Scientist: The target is a NUDIX hydrolase from Butyricicoccus: MSPELIKRLTEHQPSLIGLEQCRQAAVLIPLLETPDGVQIVLEQRSPKLKHQPRDICLPGGAIEAGETPRQAAVREACEELLLRPEQIQVFGLMDVLHTNTLMLYPYAAKLTDYDMTYSTAEVERVFCVPLSFFQTQKPEQYRITLPVHPPEDFPLSRIVGGKQYQWRERREDIVFYQYQDWTIWGITAKILQAFARITR

The starting nanobody, numbered sequentially along its chain, is: QVQLVESGGGLVQAGGSLRLSCAASGYISDIKRMGWYRQAPGKERELVAGISVIIGIIYYADSVKGRFTISRDNAKNTVYLQMNSLKPEDTAVYYCAARLLDRFSGSYWGQGTQVTVSS

A model of the two together, with the target as the first chain:
């Protein structure tokens, strides 16, 4: 075994297989202190947006080259909620959400002097939900099935079983919270569920 | 679709200046942010400077703060990068990029313009 191979194996810094194909995104979990307790600021996406119009989400977006996830979360919150960076006091990174295609980094932060402002270009409206709602309310959970559809040129003849290969079903859990007339679901709900567990 | 056209690259002596321009056309009403990135040989592409179209927040990489200035002409949908006190390590292909309002949309990139700083 060559010294060069031994060195490569010994000095390798582990990563995640598939990470290079994932979109990298960050969100802010914006917290307001009020006399009635801690509130989480959520936004409804503008109806003019191509993807997921009117869905409820946290401020956030793609991490740009040369930017840390924390910087991206703060930058996107400033742009979407019309905040100055000094109004945002980041506590730290919360549990990272990952899928086959996404690595999403949520940062919890305190907002100061926030007057419920938002960019009408991206946001239809903002609203608050008590942290205690997510701490006490049991969300609904639904499991969906993701079928496997190999392409026509998939080399079935090279695998054991061929055309009769029995693909394992892929499943995904979808979380729903209902707060007043607001439906908070999907990735946003998963982040908030995990966040609420941290805060108990 | 958004099209981005860069101009202003070239060869310059260390300590000199260049001004890059990036004109945006097409569906420009959906642009949220524009910026400049660079890629030197053997290195990954990195942010140089960016500007939020809506709120005017400006971002600089630490390596260029105080030397480079990003600005925007709203009427022409053009972003400029004034590069002063150029160093040989600033040599790279410079790319203009635009990020759209919808976070799930990709970025648009120009073809790039070469900047070479000789010692």
């Amino acid at each position: 075994m060559s010294p060069e191979l031994i060195k490569r194996l010994t000095e390798h810094q582990p990563s995640l297989i598939g990470l290079e194909q994932c979109r990298q995104a960050a969100v802010l979990i914006p917290l307001l202190e009020t006399p009635d307790g801690v509130q989480i600021v959520l936004e409804q996406r503008s109806p003019k947006l191509k993807h997921q119009p009117r869905d409820i989400c946290l401020p956030g977006g793609a991490i740009e080259a040369g930017e840390t996830p924390r910087q991206a979360a703060v930058r996107e919150a400033c742009e979407e909620l019309l905040l100055r960076p000094e109004q945002i006091q980041v506590f730290g990174l919360m549990d990272v959400l990952h899928t086959n295609t996404l690595m999403l980094y949520p940062y919890a932060a305190k907002l100061t002097d926030y007057d419920m402002t938002y960019s009408t270009a991206e946001v239809e409206r903002v609203f608050c939900v008590p942290l205690s709602f997510f701490q006490t309310q049991k969300p609904e959970q639904y499991r969906i099935t993701l079928p496997v559809h190999p392409p026509e040129d998939f080399p079935l003849s090279r695998i054991v079983g061929g055309k009769q290969y029995q693909w394992r079903e892929r499943r995904e859990d979808i979380v729903f919270y209902q707060y007043q007339d607001w439906t908070i679901w999907g990735i946003t709900a998963k982040i908030l569920q995990a966040f609420a567990r941290i805060t108990r | 679709q958004v099209q981005l056209v860069e101009s202003g690259g070239g060869l310059v002596q260390a300590g000199g200046s260049l001004r890059l321009s990036c004109a945006a056309s097409g569906y420009i009403s959906d642009i949220k942010r524009m910026g400049w990135y660079r890629q030197a040989p053997g290195k990954e592409r990195e942010l140089v400077a960016g500007i939020s179209v809506i709120i005017g927040i400006i971002y600089y990489a630490d390596s260029v703060k105080g030397r480079f200035t990003i600005s925007r002409d709203n009427a022409k949908n053009t972003v400029y990068l004034q590069m002063n006190s150029l160093k040989p390590e600033d040599t790279a292909v410079y790319y203009c990029a635009a990020r759209l309002l919808d976070r799930f949309s990709g970025s648009y990139w120009g073809q790039g313009t070469q900047v070479t700083v000789s010692s």

All structures and binding effects here come from computational prediction, not measurement.

What does D102->Q do in the binder's CDR3?

Colleague: Predicted affinity is much lower. D102 forms a salt bridge with target R45 and hydrogen bonds with H51 and the K50 backbone. Neutral glutamine cannot keep that bridge, but the variant has no reliable modelled pose to confirm the cause.

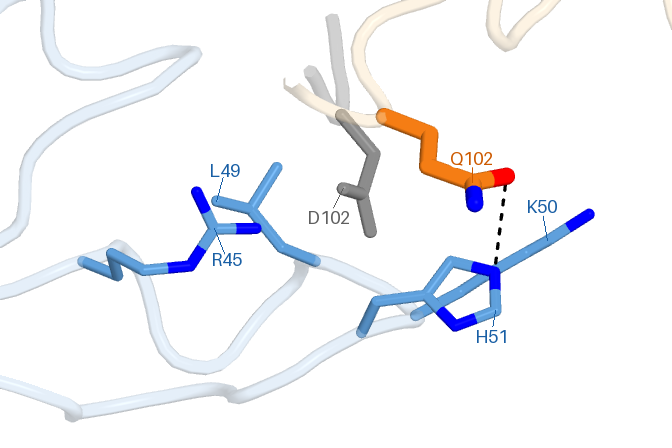
D102->Q beside target R45, L49, K50 and H51, with the old side chain gray, the new one orange and target residues blue. The close-ups each come from a single predicted structure, whose polar contacts are dashed; only those that persist from model to model count as bonds in the text.

Scientist: What about R99->K + S107->P, both in CDR3?

Colleague: That is a large predicted loss. R99 pairs with target E64, while S107 has no stable contact. The variant cannot be placed with confidence, and this round doesn't separate the swaps.

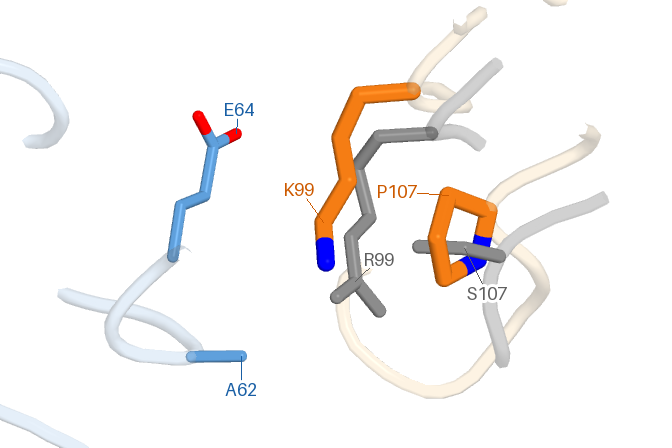
R99->K + S107->P near target A62 and E64.

Scientist: And I54->L in CDR2?

Colleague: Predicted affinity is essentially unchanged. Isoleucine grazes target S119 and A121, and the similarly hydrophobic leucine grazes only A121. The starting sequence remains the working design.

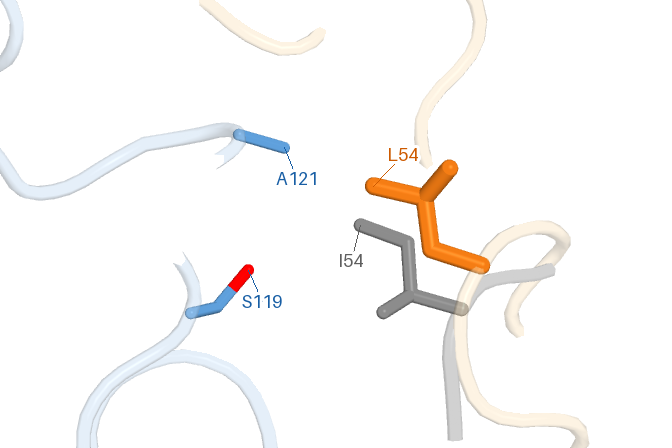
I54->L with target S119 and A121.

Scientist: How does I57->V + D102->K + F104->L fare, across CDR2 and CDR3?

Colleague: It is predicted to impair binding severely. I57 only brushes the target, but D102's bridge to target R45 goes, as does the F104 ring lying against R45, H51 and Q52. No dependable pose emerges to show which matters.

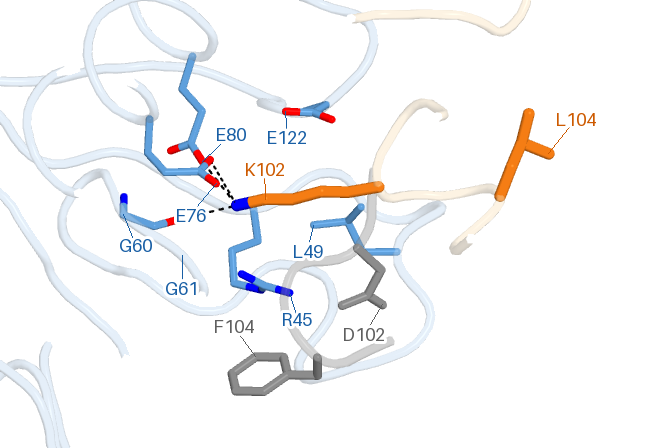
D102->K + F104->L amid target R45, L49, G60 and G61.

Scientist: And I57->P + R103->V, in the same loops?

Colleague: Predicted affinity falls steeply, with no trustworthy pose. R103 bridges to target E43 and E80 and hydrogen bonds to the L58 and G60 backbone. Valine's short, nonpolar side chain can do neither, though proline may also distort CDR2.

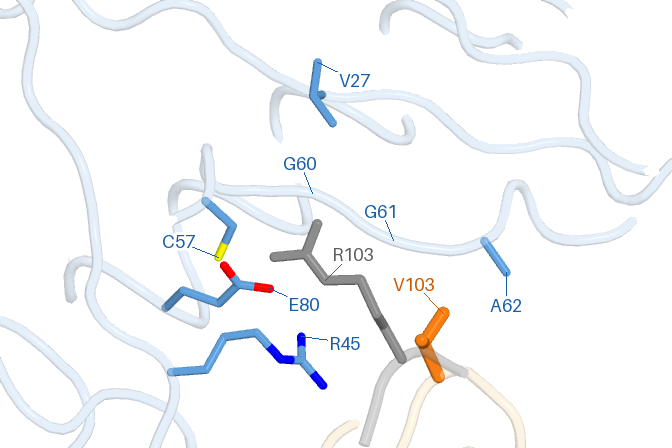
R103->V among target R45, G60, G61 and E80.

Scientist: What comes of I57->R + D102->R + S105->V?

Colleague: Predicted affinity is higher, and this becomes the working design. The longer R57 reaches the backbone of target L83 with a hydrogen bond. R102 gives up aspartate's polar contacts but still rests against target H51, so a negative charge there isn't indispensable. V105 skims target R23 and A62, and binder R99 gains a bridge to E76. No single swap can take the credit.

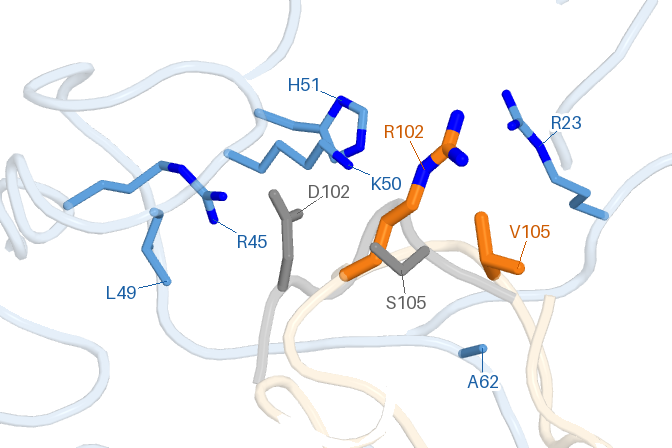
D102->R + S105->V near target R23, R45, H51 and A62.

Scientist: What does S107->P do alone?

Colleague: It brings a large predicted loss. In the working design, S107 hydrogen bonds to target E64, whereas proline makes no lasting contact. Its rigid ring may also reshape CDR3, since binder R99 stops resting against target A62.

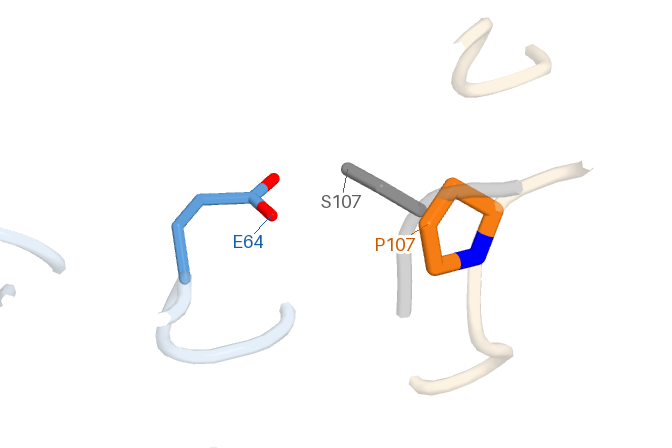
S107->P beside target E64.

Scientist: Back in CDR2, what about I54->V?

Colleague: That is predicted to improve binding and is carried forward. I54 by now sits against target A121 and E122, and valine keeps only A121. A smaller branched side chain may fit this loop more comfortably, but the contacts don't explain the gain.

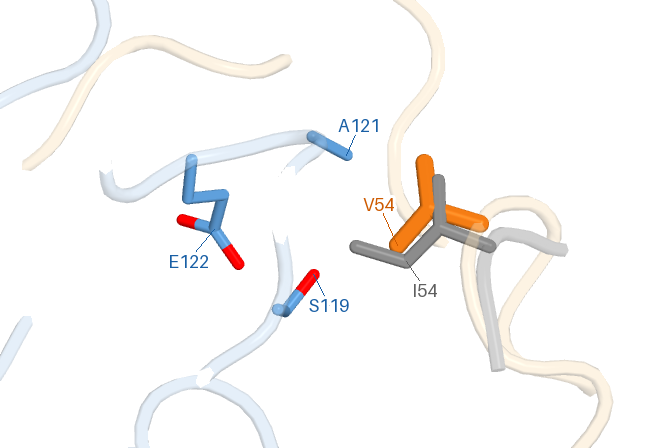
I54->V with target S119, A121 and E122.

Scientist: And D30->Y + R99->K + R102->K, spanning CDR1 and CDR3?

Colleague: Predicted affinity is lower. R99 bridges to target E64 and E76 and hydrogen bonds to the A62 backbone, while lysine merely grazes A62 and E64. K102 stays against target H51, but binder positions 27 and 30 lose touch with K50. Either region could contribute.

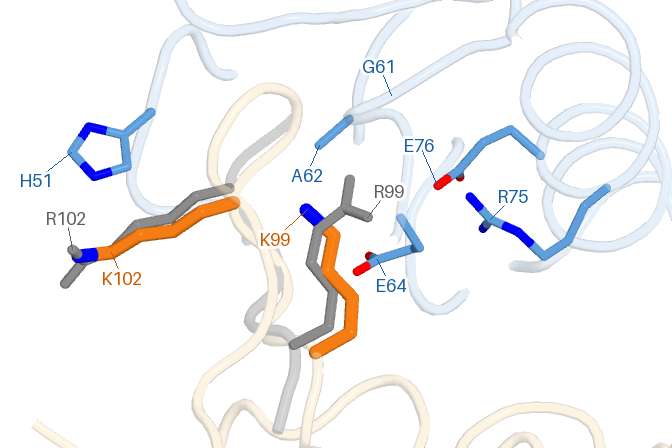
R99->K + R102->K near target H51, A62, E64 and E76.

Scientist: How about R33->E + R99->N + L101->M, in those same loops?

Colleague: The predicted loss is large, and no pose is convincing. R33 pairs with target E64, E76 and E79, R99 shares E64 and E76, and L101 lies against E122. Removing both positive charges and facing that acidic patch with glutamate probably causes repulsion, though the swaps aren't isolated.

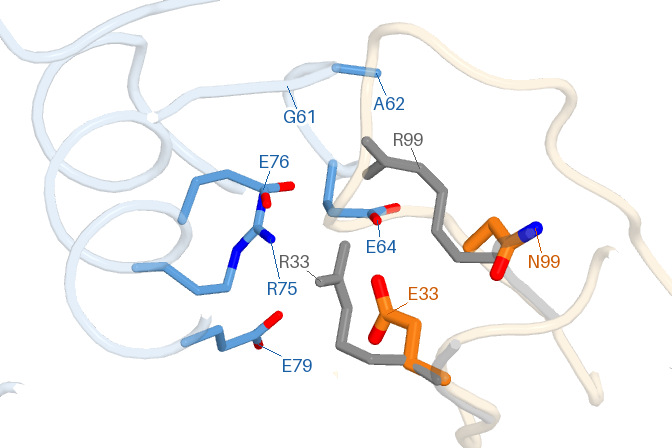
R33->E + R99->N laid onto the earlier design's pose, near target E64, R75, E76 and E79.

Scientist: And R99->L by itself?

Colleague: Predicted affinity is far lower. Leucine only brushes target E64, R75 and E76, losing arginine's salt bridges and its hydrogen bond to A62. A nonpolar side chain seems poorly suited to these charged surroundings.

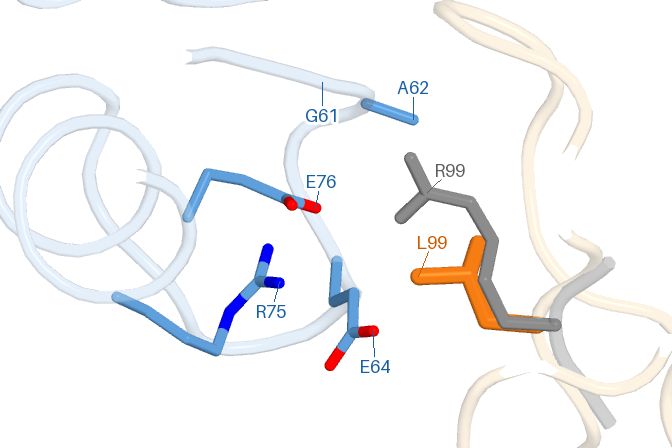
R99->L among target A62, E64, R75 and E76.

Scientist: What happens with D30->G + R99->K + S107->P?

Colleague: It is predicted to impair binding. G30 loses a faint contact with target K50, K99 lacks arginine's bridges, and P107 drops the hydrogen bond to E64. Binder R33 also loses its bridge to E76, suggesting a looser hold on the acidic patch.

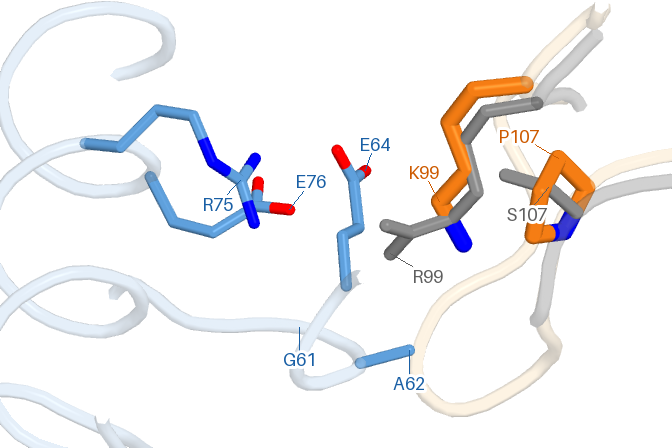
R99->K + S107->P near target A62, E64 and E76.

Scientist: What about I28->T in CDR1?

Colleague: Predicted binding stays about level. Neither side chain holds a contact with the target, which may be why the added polarity matters little. The working design keeps I28.

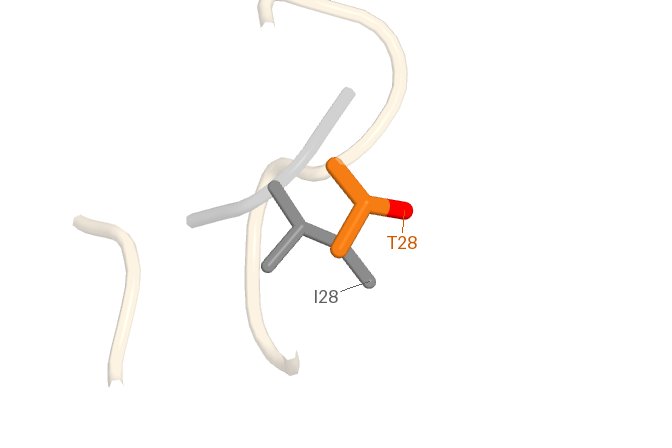
I28->T, with no target residue close enough to draw.

Scientist: And R99->K + S107->L in CDR3?

Colleague: This is a predicted gain, and both swaps enter the working design. K99 again gives up arginine's bridges, while L107 trades serine's hydrogen bond for packing against target E64. Leucine can cover the nonpolar stretch of a glutamate side chain, which may outweigh those losses, but neither swap appears alone.

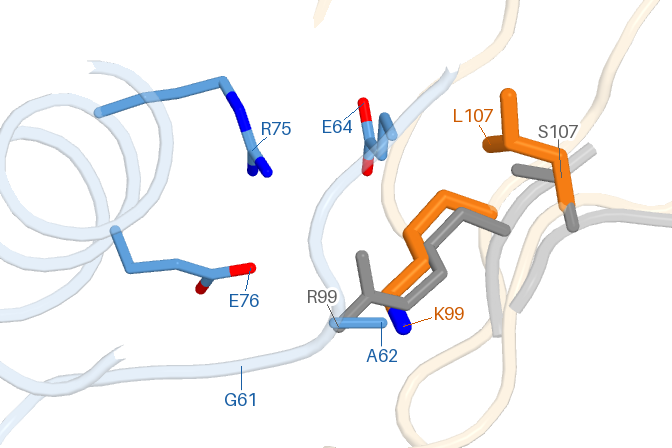
R99->K + S107->L near target A62, E64 and E76.

Scientist: How does Y27->W + K99->H fare, in CDR1 and CDR3?

Colleague: Predicted affinity drops sharply. W27 sits more closely against target K50, and H99 turns light contacts into packing against A62 and E64, with a hydrogen bond to E64. Binder R103 loses its backbone hydrogen bond with A62, but the contacts otherwise don't account for the result.

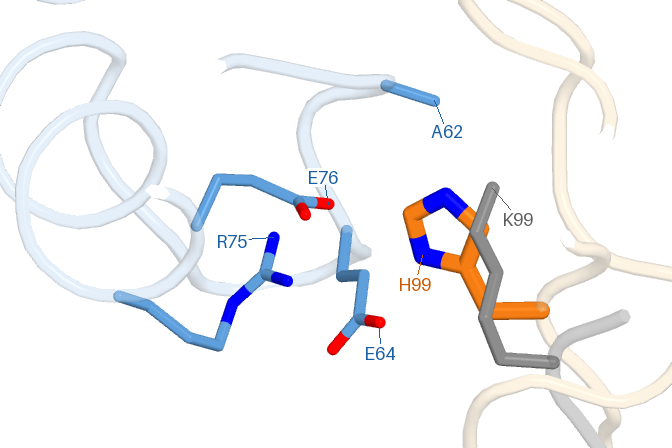
K99->H among target A62, E64, R75 and E76.

Scientist: And R102->D + L107->S, which restores those starting residues?

Colleague: That is predicted to impair binding greatly. D102 regains its bridge to target R45 and its hydrogen bonds with K50 and H51, but S107 hardly reaches E64. Binder D30 also loses its bridge to K50, and L101 its contact with L49. Recovering polar contacts evidently doesn't guarantee a predicted gain.

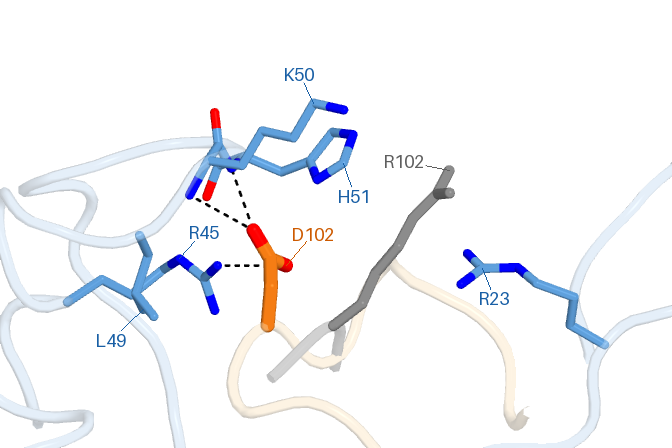
R102->D beside target R23, R45, K50 and H51.

Scientist: Which design comes out best overall?

Colleague: The one carrying I54->V + I57->R + R99->K + D102->R + S105->V + S107->L, with a confidently modelled interface and predicted affinity far above the start: QVQLVESGGGLVQAGGSLRLSCAASGYISDIKRMGWYRQAPGKERELVAGISVVIGRIYYADSVKGRFTISRDNAKNTVYLQMNSLKPEDTAVYYCAAKLLRRFVGLYWGQGTQVTVSS

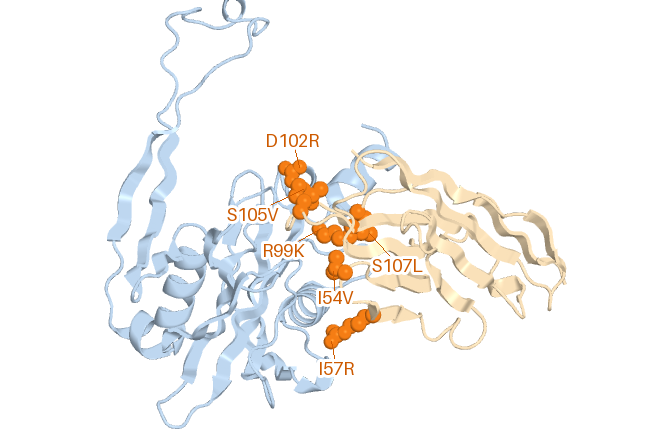
The whole final complex, with the target pale blue, the binder pale orange and side chains that differ from the start as orange spheres.

Scientist: So what does this target want from a binder?

Colleague: The predictions favor positive side chains facing its glutamates: binder K32 pairs with target E76, E79 and E122, and R33 with E64 and E79. They also favor arginines that reach the target's backbone, R57 at C78 and L83, and R103 at L58 and G60. Binder R102 rests against target H51, and D30 pairs with K50.

Hydrophobic packing completes the modelled interface. Valine is preferred at binder position 54, against target A121, and leucine at 107, against E64, at least alongside K99. Binder I55 lies against target E79 and L82, L101 against L49 and E122, and F104 against A25, G61, L102 and L104.

The predictions disfavor leucine at binder position 99, glutamine at 102 and proline at 107, each as a single swap. They also argue against replacing R33, R103 or F104, though that evidence comes only from combined swaps.